# Tuning a minibinder against a MarR family regulator

The target is a DNA-binding transcriptional regulator of the MarR family, from Pseudomonadota. The site is mostly helical, with contributions from the N-terminal loop and a short loop further along. The binder has 77 residues, arranged as an opening loop and two helices.

Target sequence: MSSPLCKQDFEYLADFRYRLRQFLRFSEELAQSHGITPLQYQLLLQVQGYPGRDWATVAELAERLQSHHHSVVGLINRCESQQLLRKAPGRNDGRQVEISLLPKGLELVEKLAQAHRDELLLLKDLANSPSPDLLLNIQQALKTGN

Starting binder: QLSAESFKNFPPGSPEYQALIALDKMLDKFIEKLRAREEAGDGEGSEEADKEIREMFEKIVEFQKKVLDMMYKAFSQ

All structures and outcomes here are computed, and none has been checked by experiment. Mutations are always in the binder, and each candidate is compared with the parent sequence, meaning the best design so far.

## 1. R54L+V67D+K73I

With R54L+V67D+K73I, predicted binding drops sharply. In the parent's second helix, Arg54 rests on target Pro4, Val67 grazes target Leu20 and Lys73 has no regular partner. The candidate has no reliable pose and is discarded. Placing aspartate beside a leucine could be costly, but no mutation is isolated.

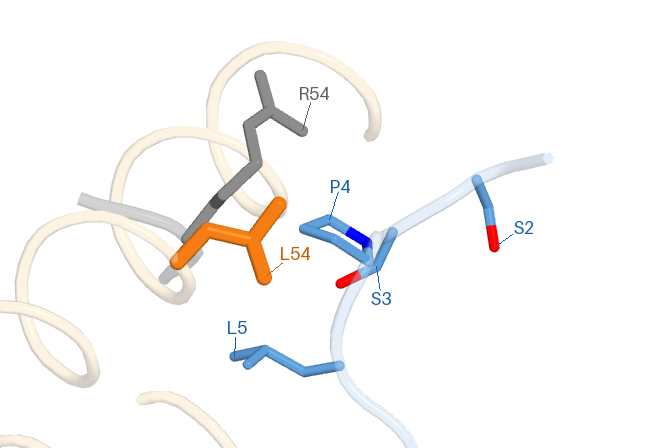
R54L laid onto the parent's pose near target Pro4 and Leu5, with the old side chain gray, the new one orange and target residues blue. The close-ups each come from a single predicted structure, whose polar contacts are dashed; the discussion ignores those that don't recur across predictions.

## 2. F10Y

The F10Y binder is predicted to bind more weakly than the parent, which stays. In the opening loop, Phe10 brushes target Leu39 and Gln42. Tyrosine also skims target Leu24, Ser27 and Pro38 without settling, while binder Lys8 loses its salt bridge to target Glu28. The added hydroxyl may unsettle the loop.

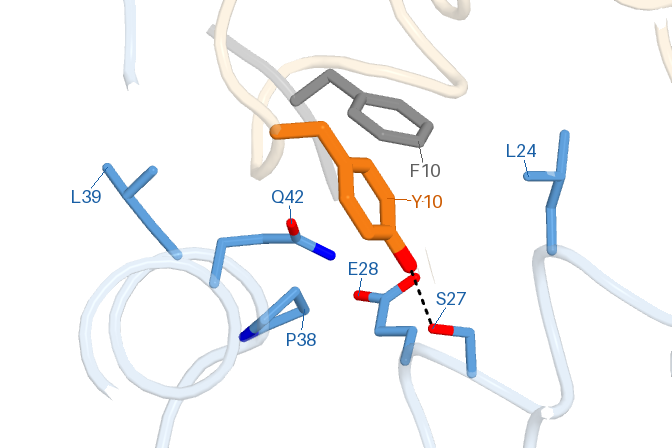
F10Y among target Leu24, Pro38, Leu39 and Gln42.

## 3. L2F+D24S+L27T

One would expect L2F+D24S+L27T to bind about as tightly as the parent, so it is not kept. Phe2 sits against target Leu20 and Arg21 as leucine does. In the first helix, Ser24 gives up the salt bridge to target Arg17, and Thr27 only grazes that arginine. Binder Leu34 gains target Leu5, which might compensate.

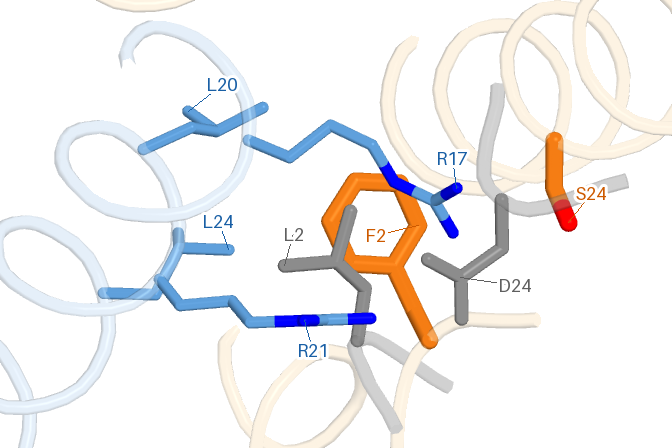
L2F+D24S beside target Arg17, Leu20 and Arg21.

## 4. L2Q+P11R+I31V

L2Q+P11R+I31V leaves predicted affinity about the same and is set aside. Gln2 loses most of leucine's contact with target Leu20 and Arg21. Loop position 11 trades packing on target Leu39 for contact with target Leu65 and Gln66, including a hydrogen bond to the former's backbone. Position 31 has no consistent partner either way. Gains and losses may cancel.

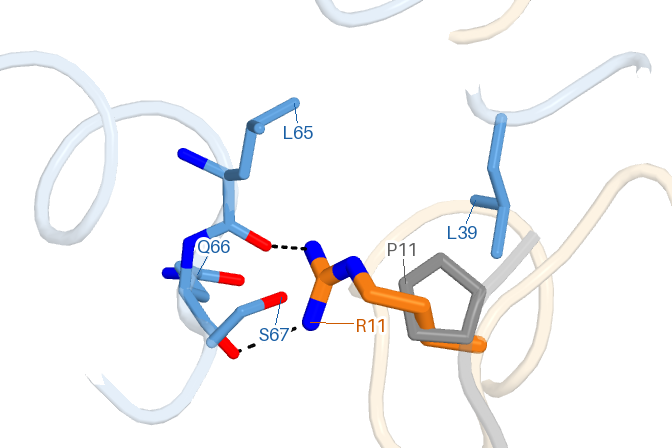
P11R near target Leu39, Leu65 and Gln66.

## 5. F75K

F75K greatly weakens predicted binding and is dropped. Near the end of the second helix, Phe75 nestles among target Phe23, Leu24, Ser27 and His116, with a backbone hydrogen bond to target Tyr41. Lysine yields no dependable pose, probably because this partly hydrophobic pocket accommodates a charge poorly.

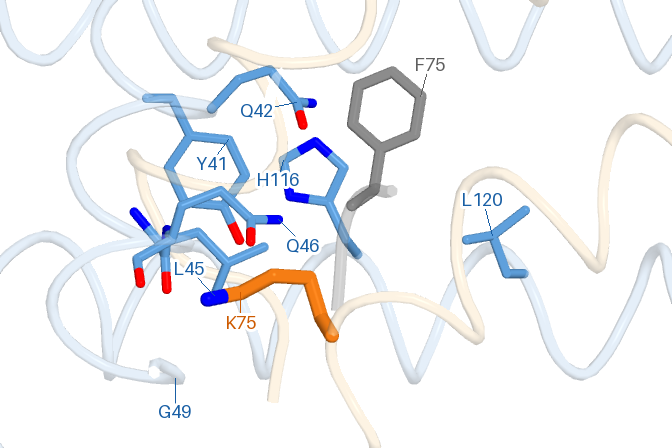
F75K laid onto the parent's pose near target Tyr41, Gln42 and His116.

## 6. K8V+F10V+K73R

With K8V+F10V+K73R, binding drops in the model, so the parent stays. Val8 cannot keep the salt bridge to target Glu28, Val10 merely brushes target Leu24, and Arg73 remains unengaged. New hydrogen bonds from binder Ser6 and Asn9 apparently do not compensate. Losing Phe10 is a suspect, given candidate 2, but it is not isolated here.

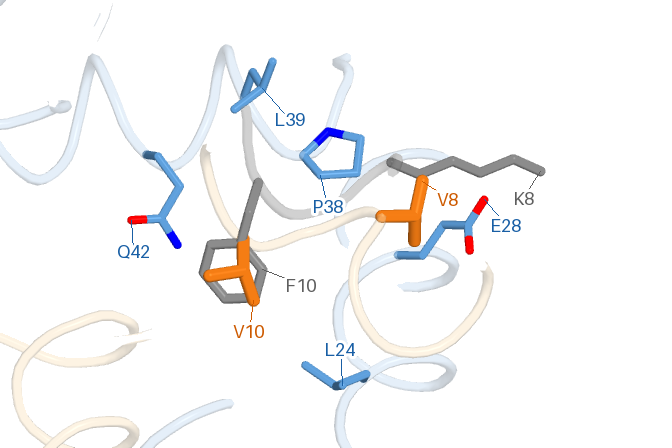
K8V+F10V near target Leu24, Glu28 and Leu39.

## 7. L2I+L27K+M71Y

The L2I+L27K+M71Y binder is predicted to bind about as strongly as the parent and is not retained. Ile2 loses steady contact, and Lys27 swaps packing on target Arg17 for a hydrogen bond to the backbone of target Leu13. In the second helix, Met71 only skims the target, whereas tyrosine lies against target Leu20, Phe23 and Leu24. That extra coverage may offset the losses.

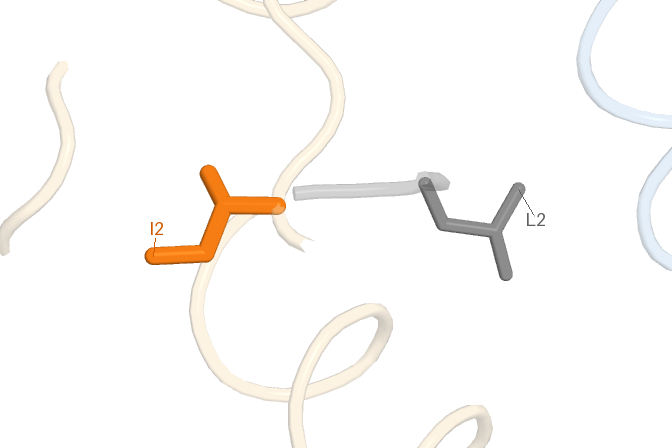
L2I with the old binder laid onto the new pose, where no target residue is close enough to draw.

## 8. L68F

One would expect L68F to bind roughly as tightly as the parent, which stays. Leu68, in the second helix, contacts target Phe16, Leu123 and Ala127. Phenylalanine keeps target Leu123 but exchanges the others for Leu120 and Lys124. This hydrophobic patch seems broad enough for either shape.

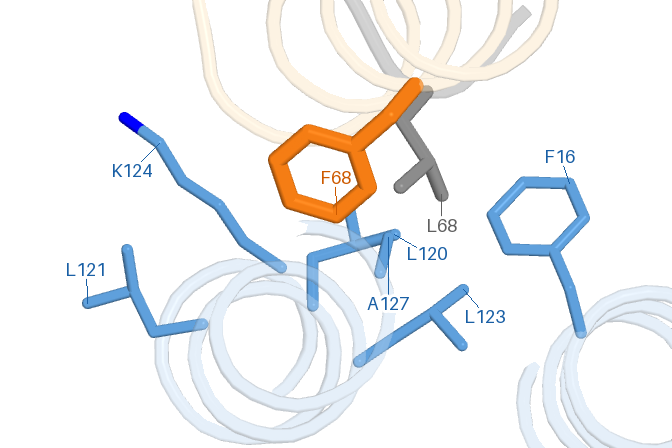
L68F among target Phe16, Leu120, Leu123 and Lys124.

## 9. F75L

F75L sharply decreases predicted affinity and is rejected. Leucine keeps the hydrophobic character of the ring that sits by target Phe23 and His116, yet no trustworthy pose emerges. In this parent, the smaller side chain may leave the helix end too loosely anchored, though no contacts are available to confirm that.

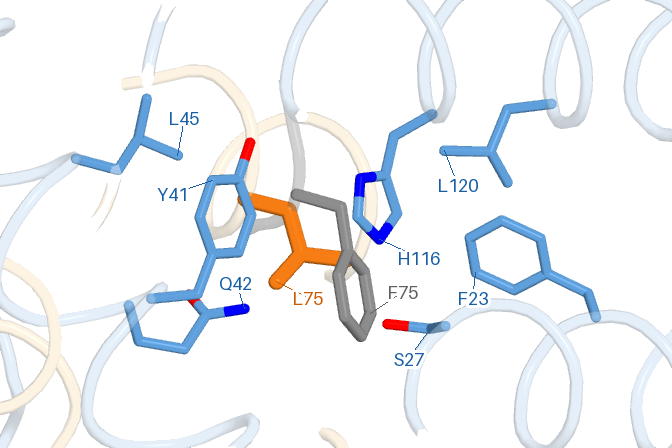
F75L laid onto the parent's pose near target Phe23, Tyr41 and His116.

## 10. K8I

K8I has little effect on predicted binding and is not carried forward. Isoleucine loses the salt bridge but still lies against target Glu28 and also reaches target Pro38. The charge pair looks dispensable, so its loss alone is unlikely to explain candidates 2 and 6.

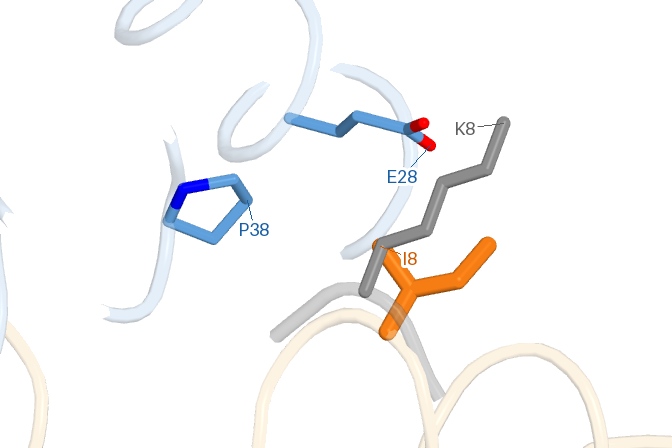
K8I beside target Glu28 and Pro38.

## 11. K65R

With K65R, modelled binding holds steady, and the parent stays. Lys65, in the second helix, only grazes target Ala127 and Asn128, while arginine finds no lasting partner. Keeping the charge at such a peripheral position plausibly changes little.

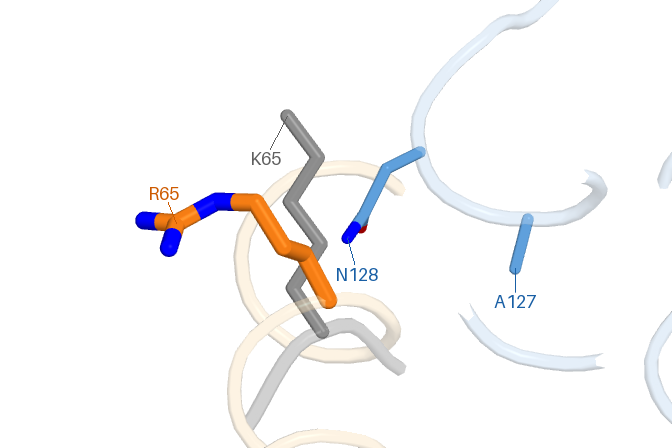
K65R near target Ala127 and Asn128.

## 12. S76V

The S76V binder is predicted to bind more strongly and becomes the parent sequence. Ser76, at the end of the second helix, touches target Arg117 and makes a backbone hydrogen bond with it. Valine loses that bond but packs against both target His116 and Arg117. Binder Tyr72 now hydrogen-bonds to that arginine, Met71 meets target Leu120, and Asn9 gains a backbone hydrogen bond to target Gln42. Valine's branched, nonpolar side chain probably seats the helix end better.

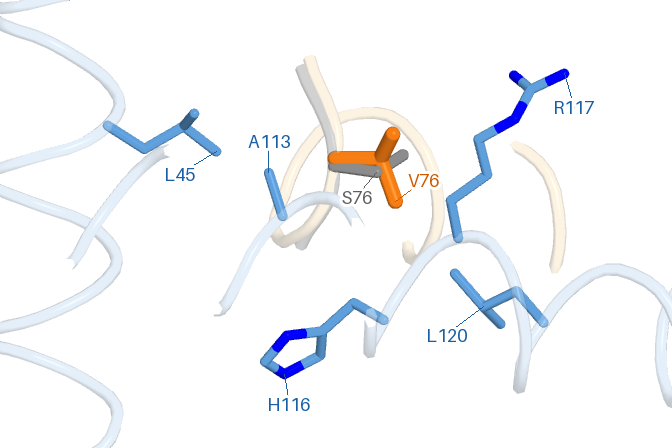
S76V beside target His116 and Arg117.

## 13. L2F

One would expect L2F to bind about as tightly as the new parent, so it is not kept. Leu2 touches target Leu20, while phenylalanine makes no persistent contact. Together with the earlier mutations here, this suggests the binder's N-terminus contributes little.

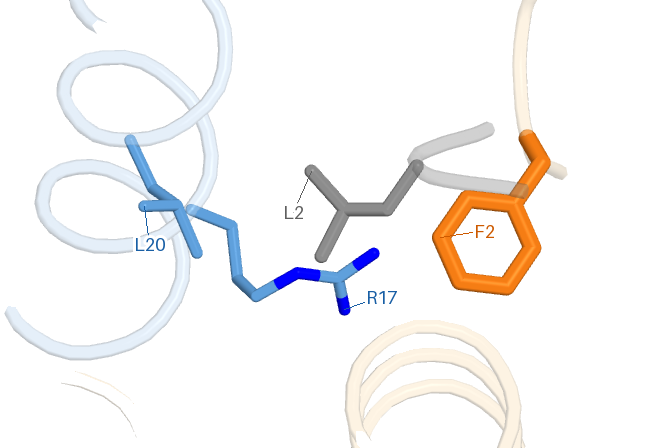
L2F near target Arg17 and Leu20.

## 14. V61I

V61I barely alters predicted affinity and is set aside. Val61, in the second helix, contacts target Tyr12 and Pro130, whereas isoleucine keeps only the tyrosine. Binder Arg54 also loses its hydrogen bond to the backbone of target Pro4. The extra carbon seems to be tolerated without filling any useful space.

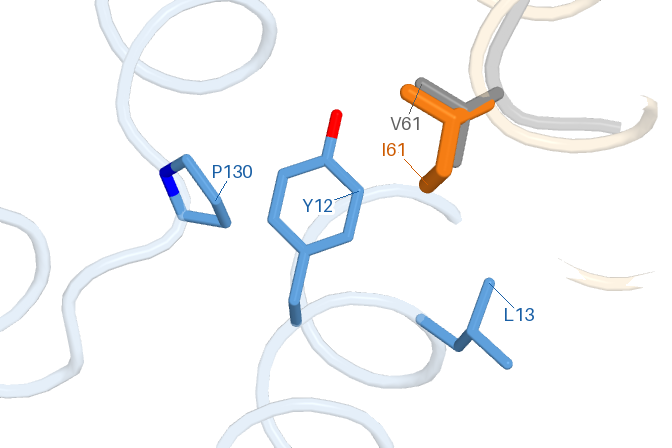
V61I near target Tyr12 and Pro130.

## 15. N9Q+F30R+R54I

N9Q+F30R+R54I greatly weakens predicted binding and is discarded. In the parent, Asn9 contacts target Leu24 and Gln42, Phe30 in the first helix covers target Leu5 and Leu13, and Arg54 holds target Pro4. The candidate has no credible pose. Putting arginine against leucines is a likely problem, but Arg54 is also replaced, as in candidate 1, so the cause stays open.

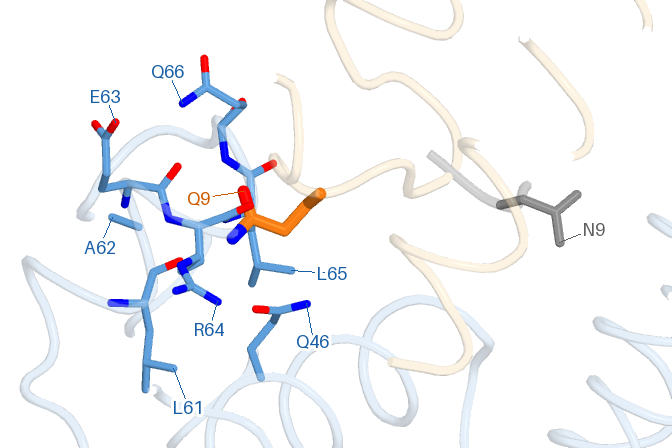
N9Q laid onto the parent's pose near target Gln46, Leu65 and Gln66.

## 16. Q64F+F75R+Q77V

With Q64F+F75R+Q77V, modelled binding falls steeply, and the parent stays. In that parent, Gln64 in the second helix hydrogen-bonds to target Tyr12 and lies on target Phe16, Phe75 fills its pocket, and terminal Gln77 brushes target Leu45. The candidate cannot be placed with confidence. A positive charge at 75 echoes candidate 5, although the other mutations may contribute.

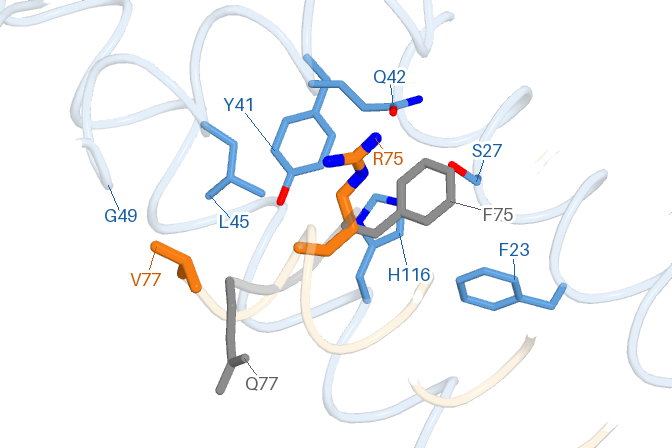
F75R+Q77V laid onto the parent's pose near target Phe23, Tyr41, Leu45 and His116.

## 17. F75L

This time the F75L binder is predicted to bind more strongly, and it becomes the parent sequence. Leucine gives up target Ser27 but keeps target Phe23, Tyr41, Gln42 and His116, along with the backbone hydrogen bond. Binder Asn9 now hydrogen-bonds to target Ser27 and the backbone of target Leu24.

The only sequence difference from candidate 9 is S76V. Valine may anchor the helix end well enough for a smaller neighbor, which in turn could leave room for Asn9.

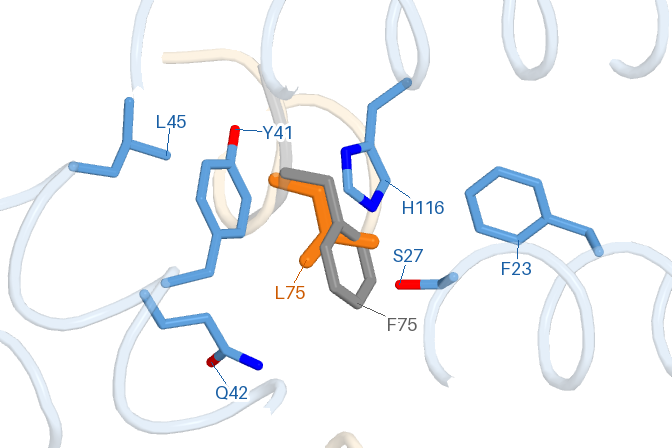
F75L among target Phe23, Ser27, Tyr41, Gln42 and His116.

## 18. M71L

One would expect M71L to bind about as tightly as the parent, and it is not adopted. Leucine keeps methionine's contacts with target Phe23 and Leu120 but loses target Leu20, while binder Glu5 gains a salt bridge to target Arg25. As with tyrosine earlier, this patch appears to accept varied hydrophobic shapes.

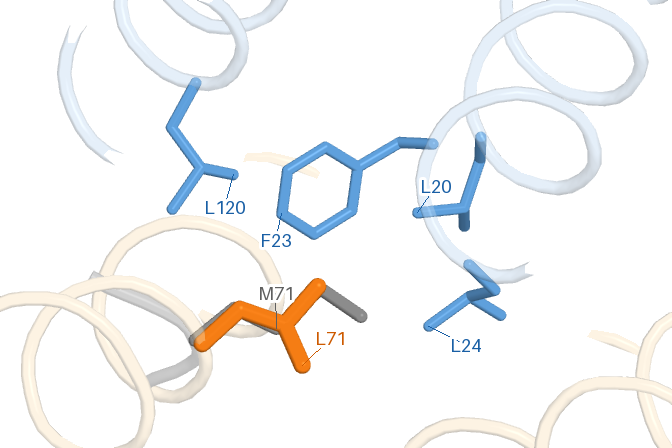
M71L near target Leu20, Phe23 and Leu120.

## 19. K8R+L34M+Q64I

K8R+L34M+Q64I increases predicted affinity, and all three mutations are kept. Arg8 lets go of target Glu28, and position 34 in the first helix shifts from target Phe10 to target Leu5. Ile64 loses the hydrogen bond to target Tyr12 but stays on target Phe16, a natural partner for a nonpolar side chain. Binder Phe7 and Leu27 gain target Leu24 and Leu13 respectively, and binder Asp24 pairs with target Arg21. Better hydrophobic packing may explain the gain, but no single mutation can be credited.

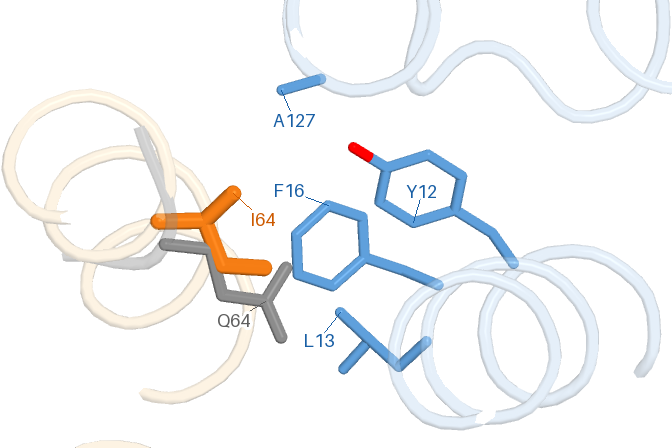
Q64I near target Tyr12, Leu13 and Phe16.

## What the target wants

The best design carries K8R+L34M+Q64I+F75L+S76V. It is predicted to bind far better than the start, with a confidently modelled interface.

Final binder: QLSAESFRNFPPGSPEYQALIALDKMLDKFIEKMRAREEAGDGEGSEEADKEIREMFEKIVEFIKKVLDMMYKALVQ

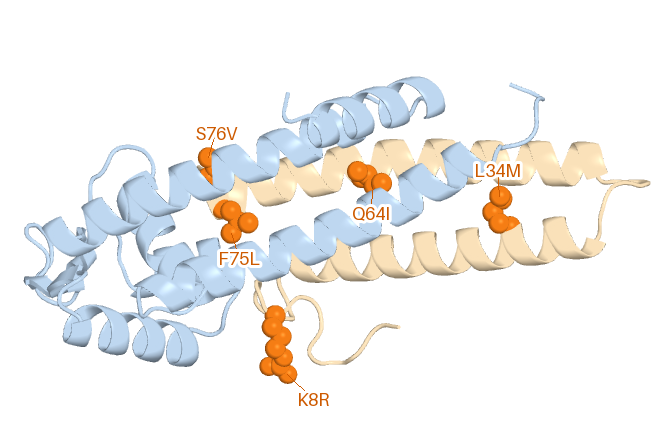
The final complex, with the target pale blue, the binder pale orange and side chains that differ from the start as orange spheres.

The predictions favor a largely hydrophobic second helix. The clearest evidence is at its end, with Val76 against target His116 and Arg117, and a nonpolar residue at 75 beside target Phe23. Leucine is favored at 75 with Val76 present, but phenylalanine with Ser76. Binder Ile64, Leu68, Met71 and Tyr72 extend this surface over target Phe16, Leu20, Leu120 and Leu123, with some freedom of shape at 68 and 71.

In the final model, binder Phe30, Met34 and Phe57 cover the patch around target Leu5 and Leu13. Charge pairs add to this: binder Asp24 and Asp28 with target Arg17, binder Arg54 with target Asp9, and binder Asp69 with target Lys124. None of these pairs is tested alone.

The predictions favor keeping Phe10 and avoiding positive charge at 75, while binder positions 2, 8 and 65 look permissive. Charges at 30 or 67 and replacements of Arg54 deserve caution, although their poor predicted binding comes only from combined mutations.